Q: How does an antibody grip a mostly helical surface where greasy side chains lie among arginines, aspartates and a histidine? It has to cover the hydrophobic parts without leaving buried charges unpaired. The target is an SCP2 domain-containing protein from Alphaproteobacteria, and the binder is an antibody Fv.

Target: MLWKSRRDEAHMANTKKQMKPSSLARQAEDEIEALIRAALTPDVSLGAKLKFVHEGAGVVFIDGTKKPNVVHRRDEPADCTVHIDPVLNLAIFQQRADRTEAFRQGRIRIVGDVHVVGLLRPIMLRQSNATEDGFRE

Starting Fv: VH: QITLKESGPTLVKPTQTLTLTCTVSGFSLTYYLVNWIRQPPGKALEWLGVIDFNGNQNYNAAFMSRLTITKDNSKNQVVLTMNNMDPVDTATYYCARSDGVQWLFYFDYWGQGTLVTVSS VL: DIQMTQSPSSLSASVGDRVTITCKASQDVNAAVAWYQQKPGKAPKLLIYDASNRRTGVPDRFSGSGYGTDFTFTISSLQPEDIATYFCQQDLRTPYTFGQGTKLEIK

This is the structural model for those sequences.
């Protein structure tokens, strides 16, 4: 299992004993949506349509052609679609799992323009900067 | 050892079509992107475009009406085709690698470059 | 398109000097800036990525900093082999764009 990282306790330990796999998937999807909404402030435009299709759960869709960006759960056509397990996706967003290794294992499938999903990099850079900002916490 | 090499050098006449082949070694086109970038003499680098590991194309709008990028993963080749060449298109053309899986679009390895001269 | 504006266009310095080159993005690129060295007749060489990370094998005298729109590249003690043109590049949004370059010469 690729969930092991220095931060995986906060996510998994709180819910592990009492949650079914489908409940873990839905909770991970909700957390991903919250991270995306927090990163997409009114002055940040994605400029494209991006969706995550979470295996065993639903869809998180970002309509970046709107200002402000619109986030919803409807499965509509996008410029880039990422197929991924939601628990893994959350771990990647939280830097608890390696995106390259997951891709090599066939756990991530990207359909469409990869440069569209790359527009989320400020979320990853902001989290990395906060982690490395002098005390790694 | 990671290498990229452009075909050429090439002399074309105005209105003709340029075709350049980038041959790569030491990495897989299934995991990395190969971009085309050019540099007119004494001028800034210009990103032309890329074909990603799924065959999707992203082109600089300034060139997209004339530009086609294709690849053959089994031959380790990425091909640039640019129609309707003009003397202002004279430049050194580079292919360069980026790590699209990590969402990193800076260019860590470059070919040596190939001179394309457009003159009658 | 995001414009990357470098300053100065050219610079003359002595061996041992501290050299500073700046790059300004026309819109927020967070830390998605790379710096390249290009010697005459050669391809660019990546030195710095994500604004401040040195590529493996790049000497410690090369450094970068910045976030948002304002970026700085520094050579702490100029060496004769550092004669080159230096470029910044944003890699957040297509089309990926480069600064016009700073030509560095030794006095």
């Amino acid at each position: 299992m690729l969930w092991k990282s220095r931060r995986d306790e906060a996510h998994m330990a709180n819910t592990k004993k009492q949650m079914k796999p489908s409940s873990l998937a839905r909770q991970a999807e909700d957390e991903i949506e919250a991270l995306i909404r927090a990163a997409l402030t009114p002055d940040v435009s994605l400029g494209a349509k991006l969706k995550f299709v979470h295996e065993g759960a639903g869809v998180v869709f970002i309509d970046g052609t709107k200002k402000p960006n619109v986030v919803h759960r409807r499965d509509e056509p996008a410029d880039c679609t990422v197929h991924i397990d939601p628990v893994l996706n959350l771990a990647i967003f939280q830097q608890r799992a390696d995106r390259t290794e997951a891709f090599r294992q066939g756990r991530i499938r990207i359909v469409g323009d990869v440069h569209v999903v790359g527009l989320l990099r400020p979320i990853m850079l902001r989290q990395s900067n906060a982690t490395e900002d002098g005390f790694r916490e | 050892q990671i290498t990229l090499k452009e075909s050429g050098p090439t002399l074309v006449k105005p209105t003709q079509t340029l075709t350049l082949t980038c041959t790569v070694s030491g990495f897989s086109l299934t995991y990395y992107l190969v971009n085309w970038i050019r540099q007119p003499p004494g001028k800034a680098l210009e990103w032309l475009g890329v074909i990603d590991f799924n065959g999707n194309q992203n082109y600089n709008a300034a060139f997209m009406s004339r530009l086609t990028i294709t690849k053959d993963n089994s031959k380790n080749q990425v091909v640039l085709t640019m129609n309707n060449m003009d003397p202002v298109d004279t430049a050194t053309y580079y292919c360069a690698r980026s790590d699209g899986v990590q969402w990193l679009f800076y260019f860590d390895y470059w070919g040596q470059g190939t001179l394309v001269t457009v003159s009658s | 398109d995001i414009q990357m504006t470098q300053s100065p266009s050219s610079l003359s310095a002595s061996v041992g000097d501290r050299v500073t080159i700046t790059c300004k993005a026309s819109q927020d690129v967070n830390a998605a800036v790379a710096w390249y060295q290009q010697k005459p007749g050669k391809a660019p060489k990546l030195l710095i990525y994500d604004a401040s990370n040195r590529r493996t094998g790049v000497p410690d005298r090369f450094s970068g900093s910045g976030y948002g729109t304002d970026f700085t590249f520094t050579i702490s003690s100029l060496q004769p082999e550092d004669i080159a043109t230096y470029f910044c590049q944003q890699d957040l949004r297509t089309p990926y764009t480069f600064g016009q370059g700073t030509k560095l010469e030794i006095k």

A: Every structure here, and every gain, loss or neutral result, is a computed estimate rather than a measurement. HC and LC mark the binder's heavy and light chains, each numbered sequentially rather than by an antibody scheme. At the start, HC F53 and HC W103 cover hydrophobic parts of the site, while LC D50 and LC D91 form salt bridges with target R121.

Q: What happens with HC V101D + W103H, in CDR-H3?

A: The design ranks far worse than the start. HC V101 originally rests against target R99, T100 and F103, and HC W103 covers a patch including target V117, L120 and M124. The altered Fv cannot be placed reliably. Added charge and polarity probably suit this surface poorly, though neither change is isolated.

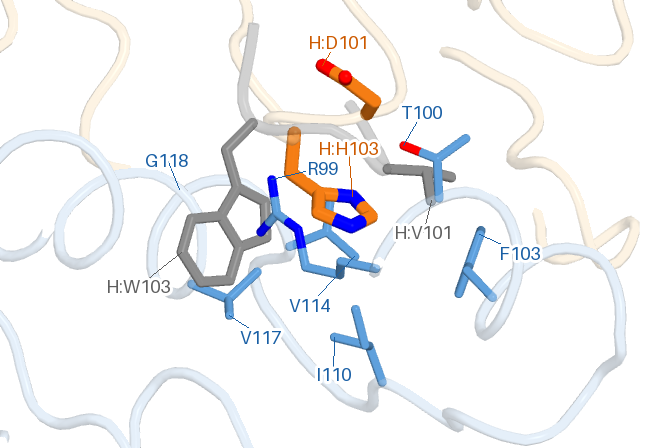
HC V101D + W103H, with old side chains gray, new ones orange and target residues, including R99, F103 and V117, blue. Throughout, dashed lines are the polar contacts of just the one model drawn; a bond that most other predictions lack is treated as absent in the text.

Q: And LC L92N?

A: Predicted affinity is much lower. This CDR-L3 leucine lies against target P122, and with asparagine no dependable binding arrangement emerges. The side chains are similar in size, suggesting that the proline ring needs a nonpolar partner.

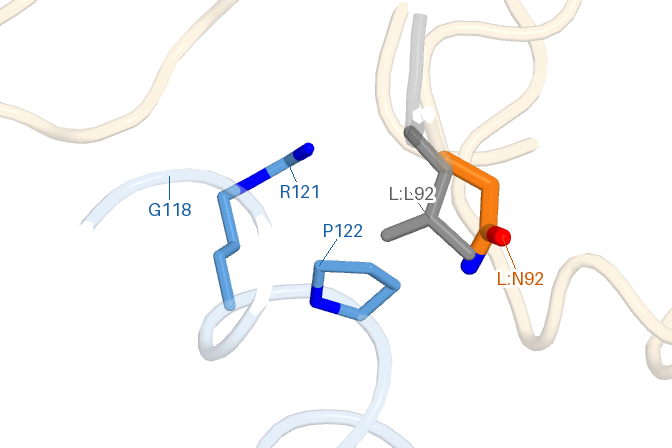
LC L92N beside target G118, R121 and P122.

Q: What does HC G100F do?

A: It ranks about the same, so the start remains the best design so far. The CDR-H3 glycine only grazes target V114, whereas phenylalanine reaches target F103, I110 and V117. HC Y32 gains a hydrogen bond to target R104, but HC Q102 loses its bond to target T100 and HC N56 stops packing against target G112. These effects may cancel.

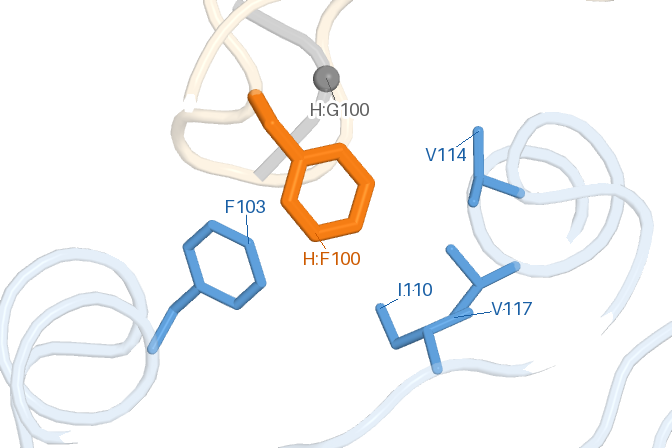
HC G100F among target F103, I110, V114 and V117.

Q: How about HC D52V + L104W?

A: That ranks far worse. Valine keeps the contact with target V114 and removes a negative charge near target D113, while tryptophan meets target R121 as leucine does. Packing is gained and lost elsewhere, and the HC Q102 backbone loses its hydrogen bond to target R99. The contacts do not readily explain so large a drop.

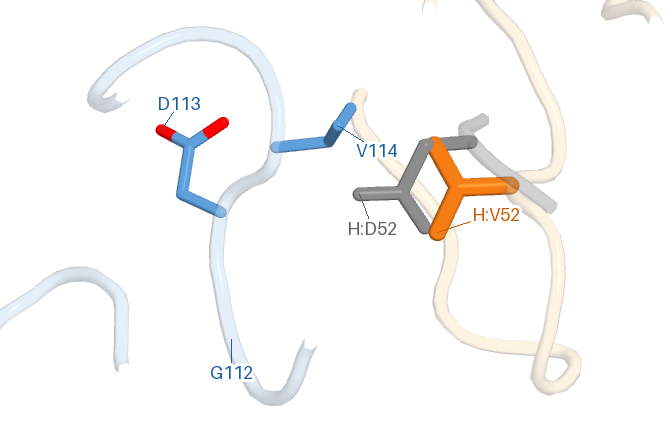
HC D52V near target G112, D113 and V114.

Q: What comes of HC N54V + V101Y?

A: Predicted affinity is far lower, and the binding position becomes uncertain. Valine cannot reproduce the side-chain hydrogen bond from HC N54 to the target I110 backbone. Tyrosine may crowd the spot where HC V101 meets target T100 and F103. Either could be responsible.

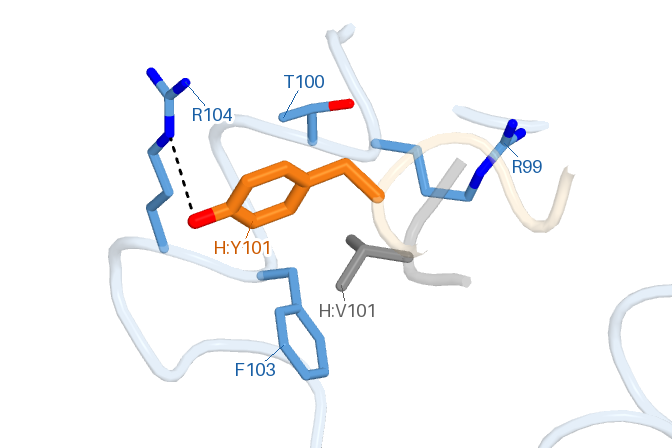
HC V101Y with target R99, T100, F103 and R104.

Q: How does HC D52H + LC L92T fare?

A: It ranks far worse, with no trustworthy model of the complex. Histidine replaces the aspartate beside target D113 and V114, and threonine offers target P122 a smaller, more polar partner. That fits a preference for leucine there, although the histidine may also contribute.

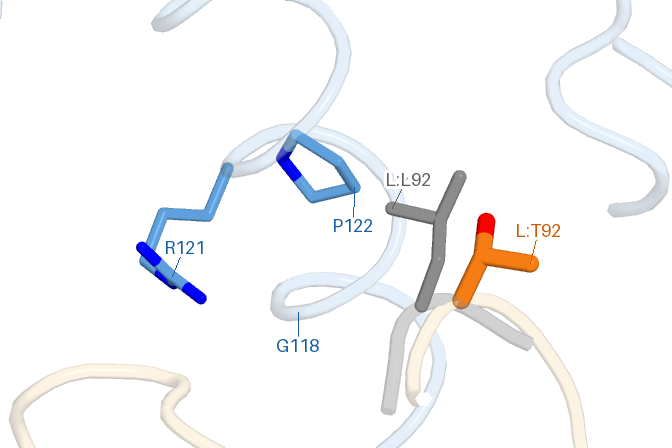
LC L92T next to target G118, R121 and P122.

Q: What about HC W103F + LC A32G?

A: Predicted affinity is essentially unchanged, and neither change is kept. Phenylalanine retains target R99, V117 and G118, trading packing against L120, R121 and M124 for I110 and V114. Its backbone still bonds to target R121, which LC A32 only brushes and glycine no longer reaches. Tryptophan appears dispensable.

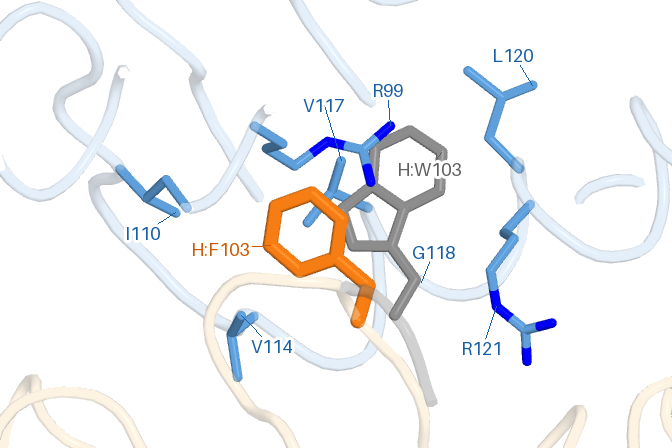
HC W103F amid target R99, I110, V114, V117 and R121.

Q: Does LC L92E alter the ranking?

A: It ranks far worse. Glutamate replaces the leucine against target P122, and the Fv finds no reliable placement. Although target R121 is nearby, an extra negative charge apparently cannot substitute for nonpolar contact.

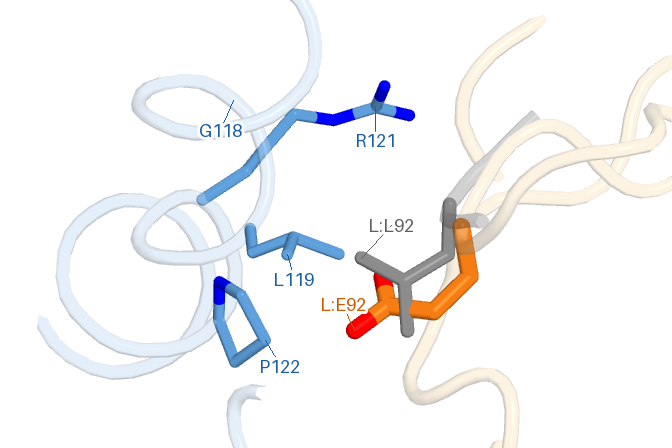
LC L92E laid onto the earlier design's pose, near target L119, R121 and P122.

Q: Where does HC F53G + W103Y rank?

A: It ranks far worse, and how it sits on the target is unclear. Glycine removes the CDR-H2 ring that covers target F103, I110 and V114, while tyrosine brings a hydroxyl to the largely hydrophobic patch under HC W103. Losing the ring is a plausible cause, but neither change appears alone.

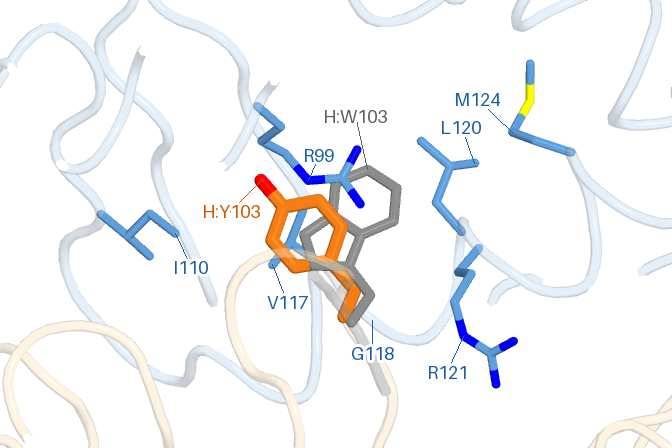
HC W103Y near target R99, V117, L120, R121 and M124.

Q: And HC N56D + LC L92N?

A: Predicted affinity is much lower, with the complex left uncertain. HC N56 normally bonds to the target G112 backbone, and aspartate lacks its donor group. But LC L92N causes a large drop alone, so this says little about the aspartate.

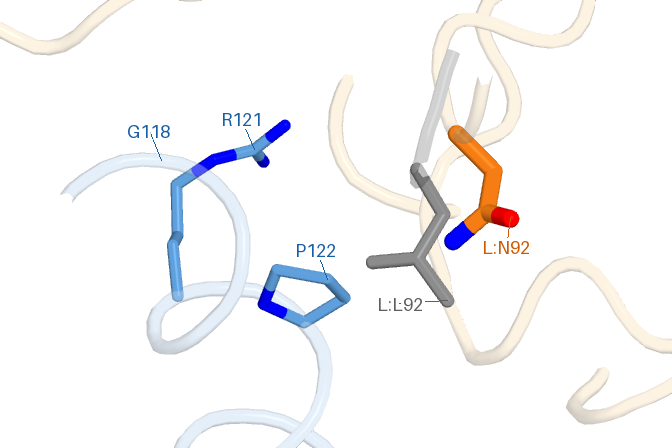
LC L92N with target G118, R121 and P122.

Q: What follows from HC V50L + N54L?

A: The ranking holds about level, and the start stays in place. HC L54 exchanges the hydrogen bond to target I110 for packing against I110 and V114, while HC L50 lacks valine's steady contact with target H115. Other losses include the bond from HC N58 to target D113. The new packing may compensate, so asparagine at HC 54 does not look essential.

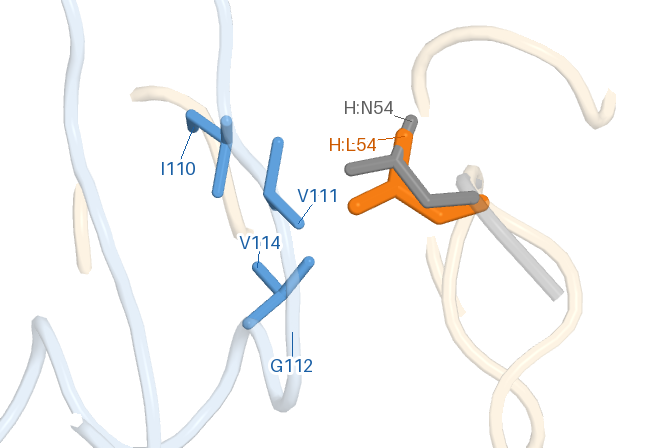
HC N54L alongside target I110, V111, G112 and V114.

Q: What is the effect of HC G100K?

A: The design ranks far worse, and no clear interface replaces the one where glycine skims target V114. Since phenylalanine is tolerated here, size alone is an unlikely cause. Bringing a charge into hydrophobic surroundings is more plausible.

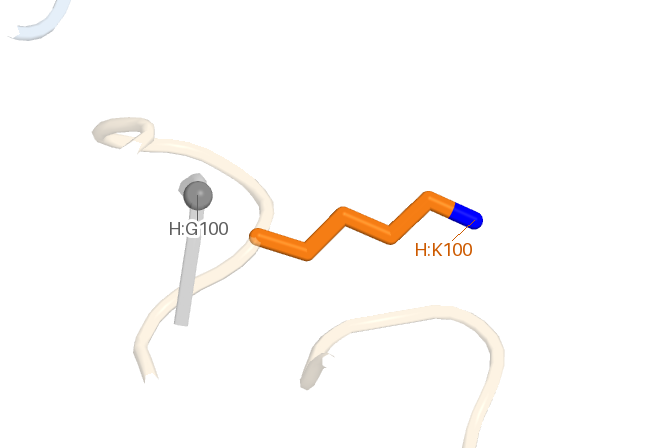
HC G100K, with no target residue close enough to be drawn.

Q: What happens with HC W103L?

A: Predicted affinity is higher, making this the best design so far. Leucine keeps the packing against target R99, V117 and G118 and the backbone bond to R121, but gives up packing against L120, R121 and M124. HC Q102 also loses its backbone bond to target R99. These losses do not explain the gain; perhaps the smaller hydrophobic side chain fits more easily.

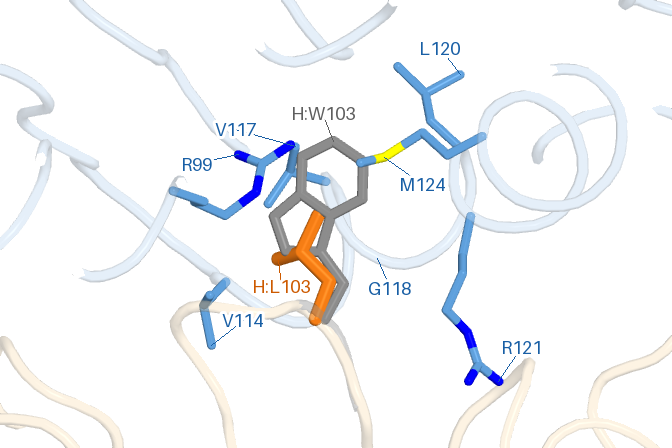
HC W103L with target R99, V117, G118, R121 and M124.

Q: From there, what about HC L103F + L104T?

A: It ranks worse, so both leucines stay. Phenylalanine adds contact with target I110, and threonine still touches target R121. HC D52 gains packing against target V114 and HC Q102 a bond to target R99, while HC N58 loses its bond to target D113. No clear cause stands out.

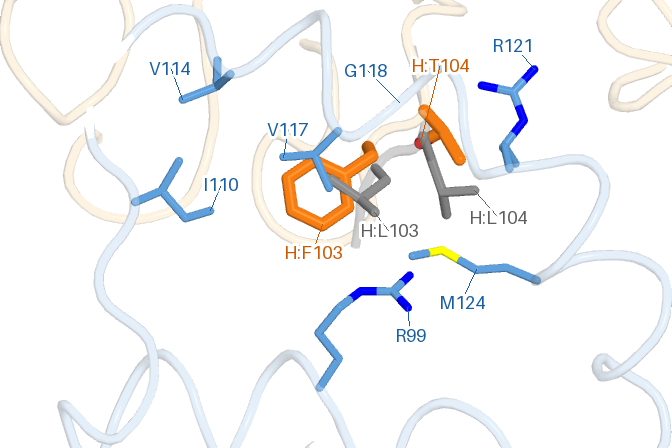
HC L103F + L104T near target R99, I110, V117 and R121.

Q: How does HC L33R + D52P compare?

A: Predicted affinity is far lower, without a dependable bound structure. HC L33 sits at the fringe of target V114 and H115, and HC D52 lies near target D113. Arginine may be hard to accommodate, or proline may distort CDR-H2.

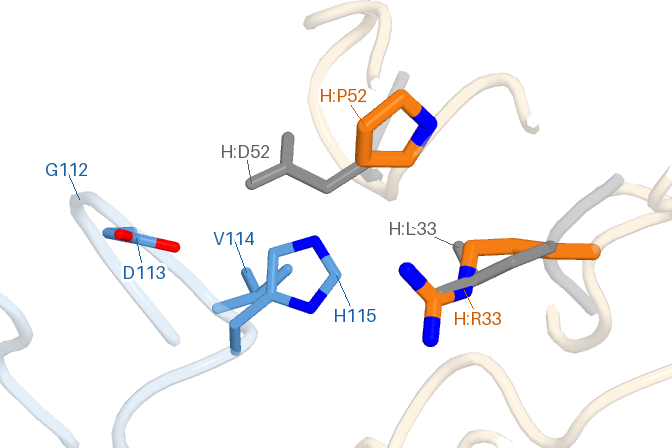
HC L33R + D52P beside target D113, V114 and H115.

Q: And LC A31V + T94K?

A: This ranks better, and both changes join HC W103L. Valine reaches target L125, where alanine has no steady contact. Lysine preserves threonine's packing against target H115 and adds a salt bridge to target D113, which loses its bond to HC N58. Both new contacts are chemically well matched, but their contributions cannot be separated.

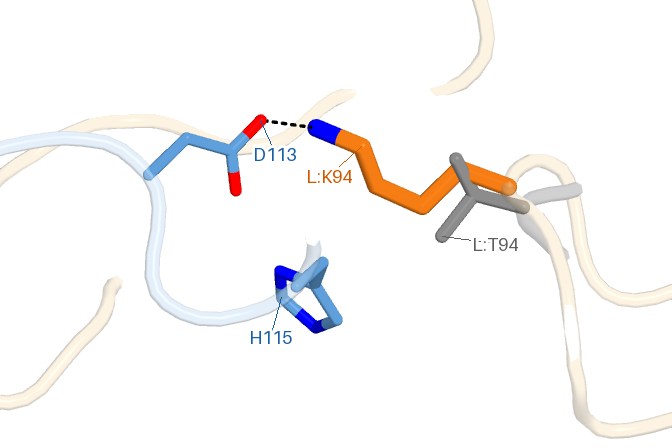
LC T94K with target D113 and H115.

Q: What does HC L33G + L104Q do?

A: Predicted affinity is much higher than for the best design so far, and both are kept. Neither residue at HC 33 contacts the target steadily in this comparison, and glutamine touches target R121 more lightly than leucine does. However, HC D52 now packs against target V114 and H115 and hydrogen-bonds to H115, while LC R93 loses its bond to the target L46 backbone. Removing bulk may let CDR-H2 settle closer, though neither change can be credited alone.

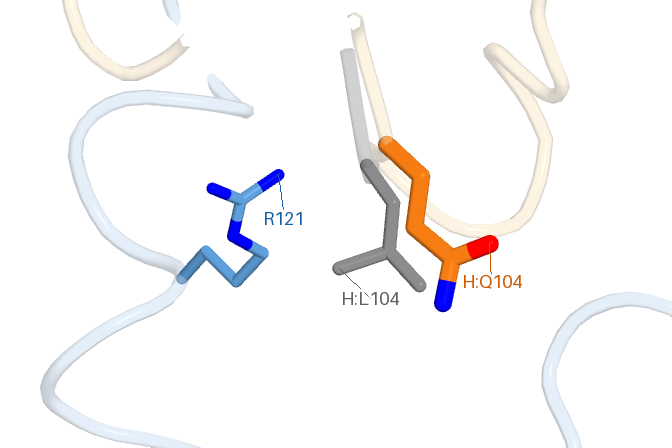
HC L104Q next to target R121.

Q: Which design is best overall?

A: The one carrying HC L33G + W103L + L104Q and LC A31V + T94K. It ranks far better than the start, and its interface is predicted with confidence.

Final Fv: VH: QITLKESGPTLVKPTQTLTLTCTVSGFSLTYYGVNWIRQPPGKALEWLGVIDFNGNQNYNAAFMSRLTITKDNSKNQVVLTMNNMDPVDTATYYCARSDGVQLQFYFDYWGQGTLVTVSS VL: DIQMTQSPSSLSASVGDRVTITCKASQDVNVAVAWYQQKPGKAPKLLIYDASNRRTGVPDRFSGSGYGTDFTFTISSLQPEDIATYFCQQDLRKPYTFGQGTKLEIK

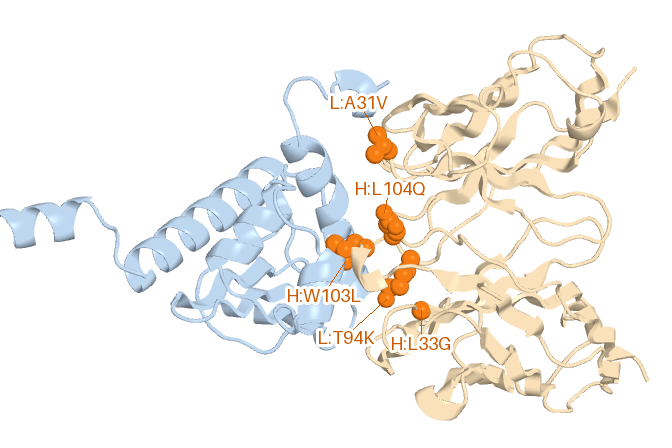
The whole final complex, with the target pale blue, the binder pale orange and side chains that differ from the start as orange spheres.

Q: So what does this target want from a binder?

A: The predictions favor hydrophobic cover with paired charges around it. HC Y31, F53 and V101 gather around target F103, and leucine is preferred to tryptophan at HC 103, against target V117 and G118. LC L92 supplies nonpolar contact to target L119 and P122, as LC V31 does to target L125.

Among the polar contacts, acidic LC D50 and D91 pair with target R121, basic LC K94 pairs with target D113, and HC D52 and LC Y96 hydrogen-bond to target H115. Glycine at HC 33 and glutamine at HC 104 are favored together.

The predictions argue against polar or acidic replacements at LC 92 and lysine at HC 100. Replacing HC D52, F53 or V101 also looks risky, although that evidence comes only from paired changes. Extra contact alone does not ensure higher predicted affinity.